# Nanobody substitutions against SUMO1

Small ubiquitin-related modifier 1 (SUMO1) presents a chemically mixed site, where a strand and a neighbouring helix carry nonpolar side chains among lysines and an arginine, with acidic loops nearby. A binder has to cover the nonpolar surface without leaving charges or backbone polar groups buried and unpaired. All structures and binding effects described here are computed, not measured.

Target sequence: MSDQEAKPSTEDLGDKKEGEYIKLKVIGQDSSEIHFKVKMTTHLKKLKESYCQRQGVPMNSLRFLFEGQRIADNHTPKELGMEEEDVIEVYQEQTGGHSTV

Starting nanobody: QVQLQESGGGLVQPGSSLRLSCAASGFTFDEYAMHWVRQAPGKGPEWVSSIDPFGKYINYATSVKGRFSISRDNPSKTLYLQMNSLRPEDSAVYYCAASEIIILPGSVGGFDYRGQGTQVTVSS

In silico complex, binder last:
């Protein structure tokens, strides 16, 4: 069994298993880091909610970026092409108010 | 119907070992991260350990590292906690829990499912 044939050819999609967990680093403006282990198919709303809960801020007060692009609630790591050790950056959402409806 | 049933608790002397089990049913066990959380009388809950479905990420609270070992058997849908060198401060109700995500430092809440707990009492 050779490396070039055993590893890539024994898996359908190589490292893109939907049930496999990856570690993501969420870095705040104060350089704080919280690590999340999530499935490639996890809706990233769960990550955003958990982060906001820990920071004691409302869900809509922060924006989360991956490679400069805003992460929507229904995005998954798989859809965004995230990999092990990827970084999510967090910024203040600059809104003055919100609808109560 | 989802069930998480812990067992294996009891009254033991300091320095003893216990093995807790958590039998899972009603969900796809091998797609969930599993956790142990404990709560002593009059105290808030404390995260103990977590394990992902593949055993790639295994983490412990510093208070139990080196003494406790988490494991899972996906075919039997069972989570384990081997507790060695037990101390009086380990006395608590131990809960098994399941979630899609693992957060570090560890969480005491936000789980999709949580068991009813098993009592561990370490008495000098």
């Amino acid at each position: 069994m050779s490396d070039q044939e055993a590893k890539p050819s024994t898996e359908d999609l190589g490292d893109k298993k939907e049930g496999e967990y990856i570690k993501l680093k969420v870095i705040g403006q104060d350089s704080s880091e919280i690590h999340f282990k999530v499935k490639m198919t996890t809706h990233l709303k769960k990550l955003k909610e958990s982060y906001c809960q820990r920071q004691g801020v409302p869900m809509n007060s922060l924006r989360f970026l991956f490679e400069g692009q805003r992460i929507a609630d229904n995005h998954t790591p798989k859809e965004l092409g995230m990999e092990e050790e990827d970084v999510i950056e967090v910024y203040q959402e600059q809104t003055g108010g919100h609808s109560t409806v | 119907q989802v069930q998480l049933q812990e067992s294996g608790g009891g009254l033991v002397q300091p320095g003893s070992s216990l093995r807790l089990s958590c039998a899972a049913s009603g969900f796809t066990f091998d797609e969930y991260a599993m956790h142990w959380v404990r709560q002593a009388p009059g105290k808030g809950p404390e995260w103990v350990s977590s394990i992902d479905p593949f055993g790639k990420y295994i983490n412990y609270a510093t208070s139990v590292k080196g003494r406790f070992s988490i494991s899972r058997d996906n075919p039997s849908k069972t989570l384990y906690l081997q507790m060695n060198s037990l101390r009086p401060e380990d006395s608590a109700v131990y809960y098994c829990a399941a979630s899609e995500i693992i957060i570090l430092p560890g969480s005491v809440g936000g789980f999709d499912y949580r068991g009813q707990g098993t009592q561990v009492t370490v008495s000098s």

Numbering is sequential along each chain, and residues belong to the binder unless marked as the target's. Initially, CDR3 residues I102 and L104 pair backbones with target K37 and H35, while I101 and I103 rest against target F36. Each variant is built from, and compared with, the current lead.

## S99E, P105G and S107E

Combining S99E, P105G and S107E in CDR3 gives a large predicted loss. In the starting design, S99 grazes target Y21, while S107 and the P105 backbone hydrogen-bond to target R54. The variant has no reliable pose. Added charge or a looser loop could be responsible, but the effects cannot be separated.

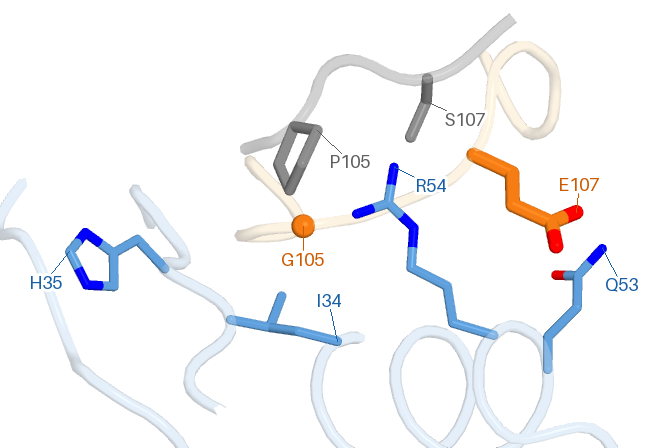
P105G and S107E near target Q53 and R54, with old side chains gray, new ones orange and target residues blue. Here and below, any dashes link polar atoms that lie close in one sampled model; the text goes by what most predictions agree on, which may be fewer bonds.

## G109V

G109V in CDR3 is predicted to strengthen binding and becomes the current lead. Glycine has no lasting contact, whereas valine lies against target Q53 and R54. I103 also reaches target S50 and the G110 backbone bonds to target Q53, although F54 leaves target G19. Either packing or reduced loop flexibility could contribute.

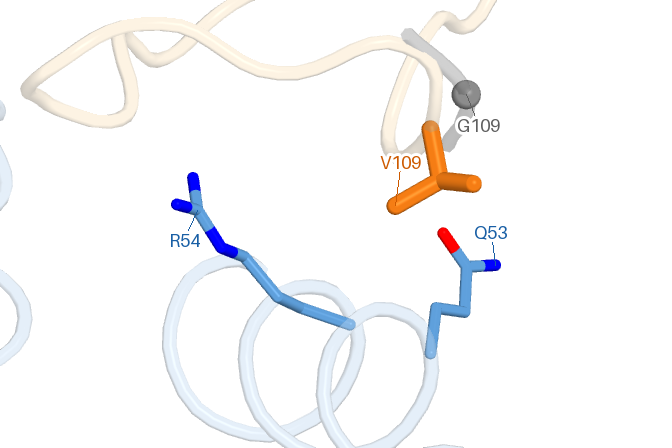
G109V beside target Q53 and R54.

## A33Y

The calculation strongly disfavors A33Y in CDR1. Alanine only brushes target Y21, while tyrosine packs against target Y21 and K37. However, Y57 loses target K37, and the backbone hydrogen bonds linking E31 to target K39 and E100 to target Y21 disappear. The ring probably crowds its neighbours.

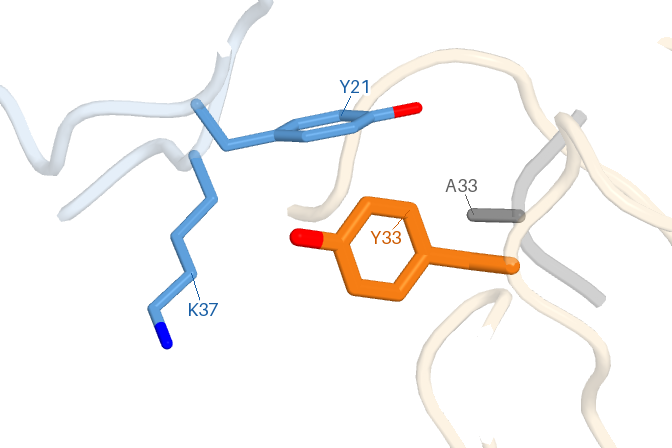
A33Y beside target Y21 and K37.

## V109S

V109S in CDR3 is predicted to be harmless but no improvement, so valine stays. Serine gives up the packing against target Q53 and R54, and other CDR3 contacts lapse as CDR2 gains some around target G19 and Y21. Since serine does about as well, valine's advantage may come mainly from replacing a flexible glycine.

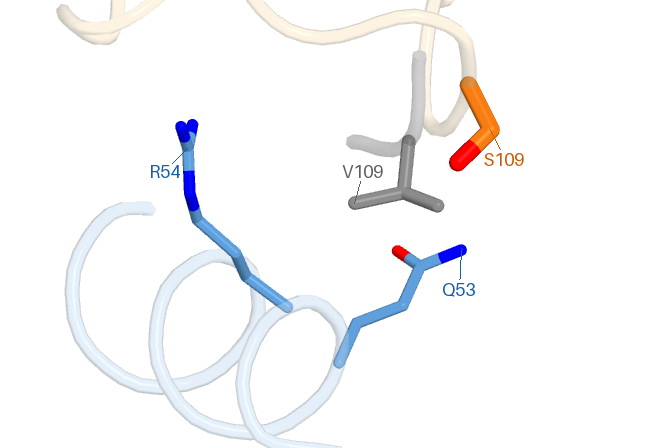
V109S beside target Q53 and R54.

## S107P

S107P in CDR3 brings a predicted loss. Serine's glancing contact with target R54 goes, along with V109's packing on that arginine and the G110 backbone bond to target Q53. Proline may bend this stretch away from the helix.

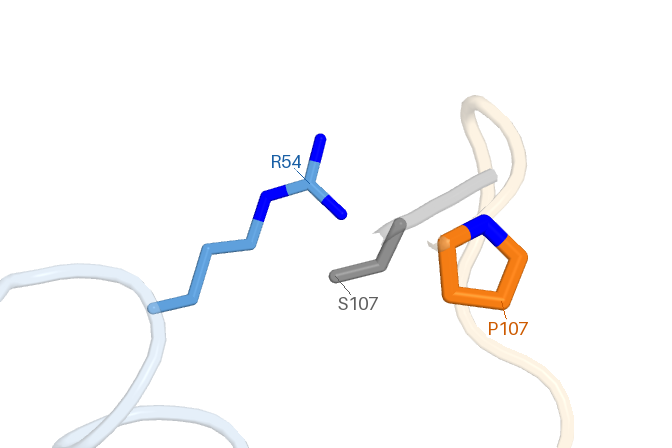
S107P near target R54.

## E100A

E100A in CDR3 is predicted to weaken binding. Alanine keeps the backbone hydrogen bond to target Y21 but cannot form glutamate's salt bridge with target K46, which suggests that the charge pair matters.

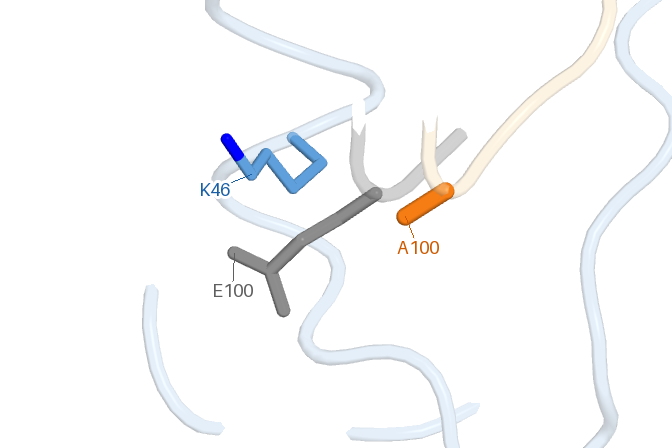
E100A near target K46.

## E31R, Y57F and I101R

Together, E31R, Y57F and I101R, one in each CDR, are predicted to be very harmful. In the current lead, E31 pairs with target K39, Y57 leans on target K37, and I101 nestles among target F36, V38 and K46. No dependable pose emerges for the variant. Placing arginines near lysines plausibly causes repulsion, though no substitution is isolated.

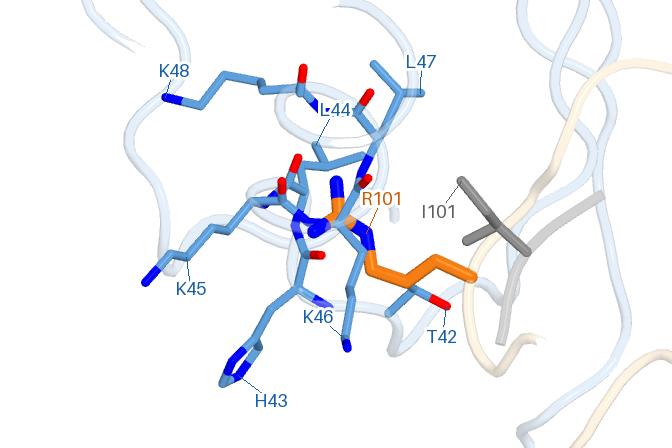
I101R near target T42, K46 and L47.

## E31Y, A33T and Y57F

E31Y and A33T in CDR1, with Y57F in CDR2, are disfavored by the calculation. Y31 keeps the backbone bond to target K39 but loses the salt bridge. T33 hydrogen-bonds to target Y21 as E100 stops doing so, and F57 packs against target Y21 instead of K37. The missing charge pair is one possible cause among several.

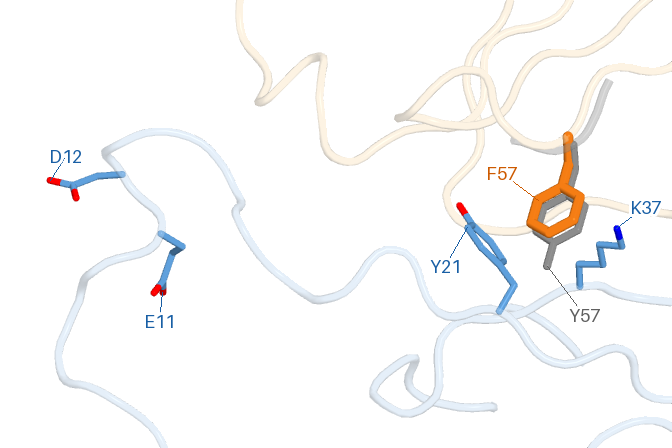
Y57F near target Y21 and K37.

## F54A, L104Y and G110R

F54A in CDR2, with L104Y and G110R in CDR3, produces a large predicted loss. Beforehand, F54 skims target K17, L104 sits against target H35 and K37, and the G110 backbone bonds to target Q53. The variant cannot be placed reliably. Tyrosine might disturb the strand pairing, or arginine might be repelled by this basic surface.

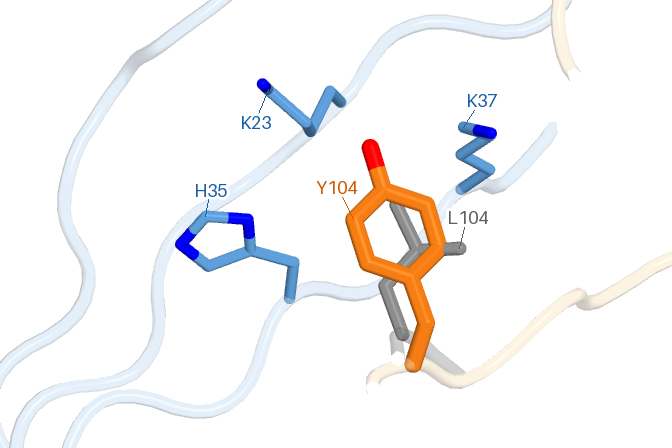
L104Y near target K23, H35 and K37.

## E100K

E100K in CDR3 is predicted to weaken binding greatly. It puts a positive charge where glutamate pairs with target K46, and no trustworthy pose results. Lysine fares worse than alanine, consistent with repulsion adding to the cost of a lost salt bridge.

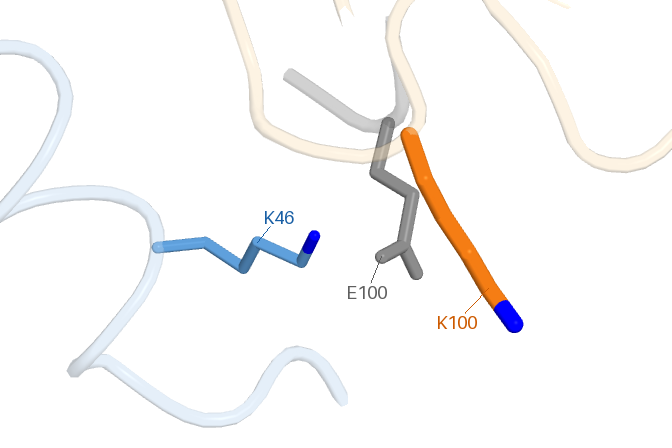
E100K near target K46.

## P53D, K56R and G110S

The calculation heavily disfavors P53D and K56R in CDR2 combined with G110S in CDR3. In the current lead, P53 rests on target Y21, K56 has no stable partner, and G110 bonds through its backbone to target Q53. The variant's pose is uncertain, so contacts cannot identify the cause.

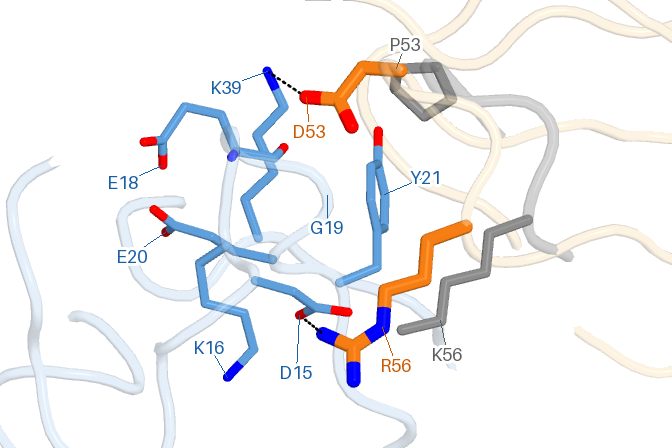
K56R and P53D near target E18, E20, Y21 and K39.

## I101W

A large predicted loss follows from I101W in CDR3. Isoleucine fits between strand and helix, against target F36, V38 and K46, while the tryptophan variant finds no convincing pose. Hydrophobicity alone seems insufficient, and the indole is probably too bulky.

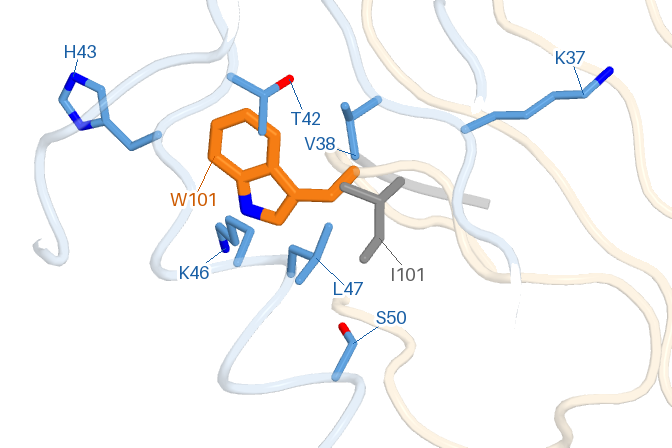
I101W near target V38, K46 and L47.

## D52M

D52M in CDR2 gives a predicted gain and is carried forward. Aspartate has no persistent contact in the current lead, whereas methionine packs against target E18, Y21 and K37. The pose shifts, bringing F54 onto target E18 while Y57 leaves target K37 and I103 leaves target S50. A flexible nonpolar chain likely suits the tyrosine ring and the lysine's hydrocarbon stem, and it costs less to remove from water.

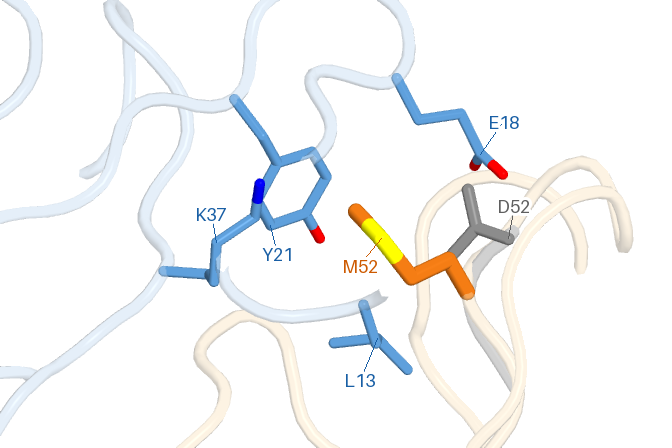
D52M near target E18, Y21 and K37.

## P53D

On its own, P53D in CDR2 is predicted to be harmful. In a shifted pose, aspartate retains proline's contact with target Y21 and adds a salt bridge to target K39, but it lies close to the acidic target E18. E100 loses its backbone bond to target Y21, and I102 its packing against target K37. These costs apparently outweigh the new charge pair.

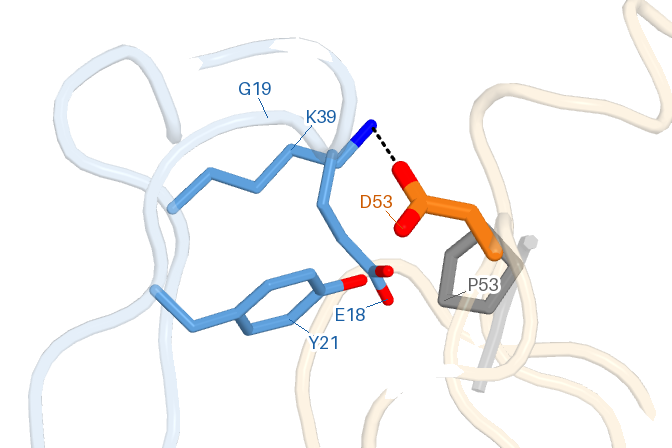
P53D near target E18, Y21 and K39.

## S50Y, F54I and G110A

S50Y and F54I in CDR2, with G110A in CDR3, are favored by the calculation, and all enter the current lead. Y50 lightly touches target K37, where serine has no steady contact. I54 gives up phenylalanine's contacts with target E18 and grazes target E20. A110 loses the bond to target Q53 and brushes target S50.

As the pose shifts, E31 regains its salt bridge to target K39, and A33 packs against target Y21 and takes over from E100 in bonding to it. V109 leaves target Q53 and R54. The benefit may come from this repositioning, but cannot be assigned to any one substitution.

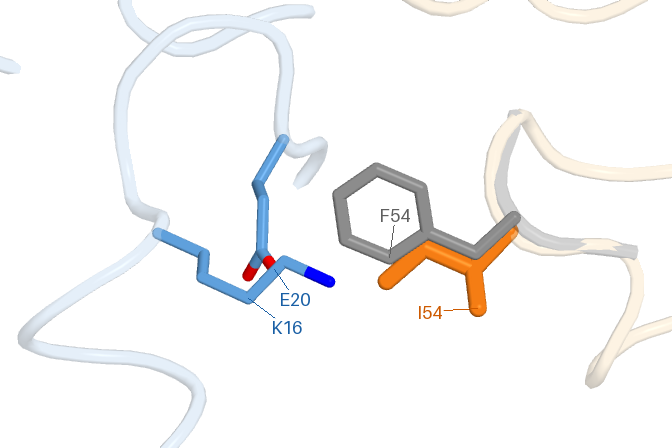
F54I near target K16 and E20.

## I102D

I102D in CDR3 is predicted to weaken binding sharply. Isoleucine both pairs backbones with target K37 and packs against it, while the aspartate variant has no well-defined pose. Despite the lysine's charge, this position seems to need a nonpolar, strand-favoring side chain.

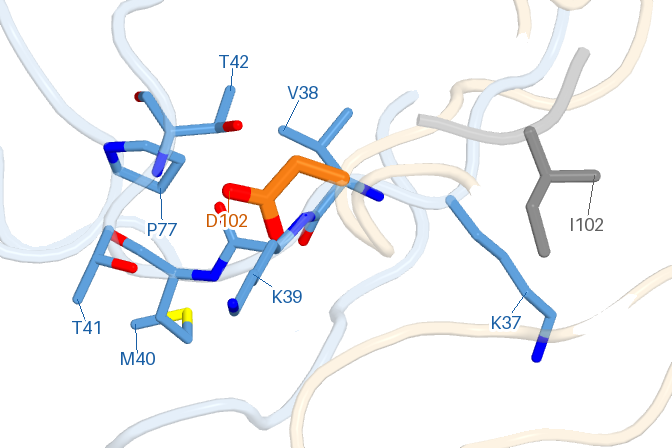
I102D near target K37, V38 and K39.

## The final design and what the target wants

The best design of the series carries S50Y, D52M, F54I, G109V and G110A. It shows a large predicted gain over the start, and its interface is modelled with confidence.

Final sequence: QVQLQESGGGLVQPGSSLRLSCAASGFTFDEYAMHWVRQAPGKGPEWVSYIMPIGKYINYATSVKGRFSISRDNPSKTLYLQMNSLRPEDSAVYYCAASEIIILPGSVVAFDYRGQGTQVTVSS

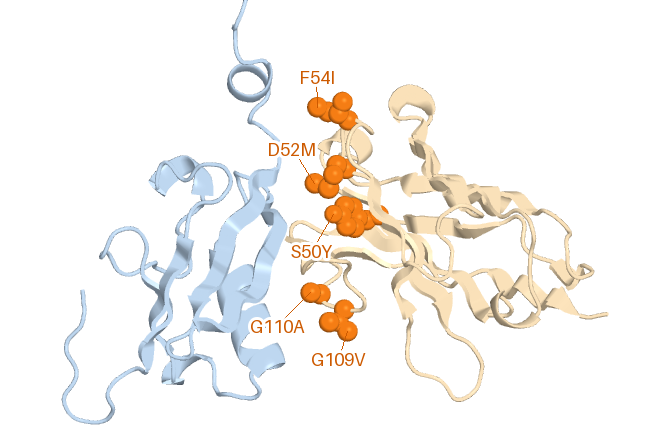
The final complex, with the target pale blue, the binder pale orange and side chains that differ from the start as orange spheres.

The predictions favor a nonpolar CDR3 strand, with I102 and L104 pairing backbones with target K37 and H35, I101 covering target F36 and V38, and I103 also against target F36. Acidic side chains flank it: E100 and D112 meet target K46, and E31 meets target K39. Around target Y21, the preferred arrangement is a small A33, a flexible nonpolar M52 and proline at 53. At binder position 109, valine and serine perform similarly, while Y50, I54 and A110 are supported only as a group.

The predictions argue against removing or reversing the charge of E100, large aromatics at binder positions 33 and 101, aspartate at 53 or 102, and proline at 107. A nearby target lysine is not reason enough to add an acid, because packing and neighbouring charges also appear to count.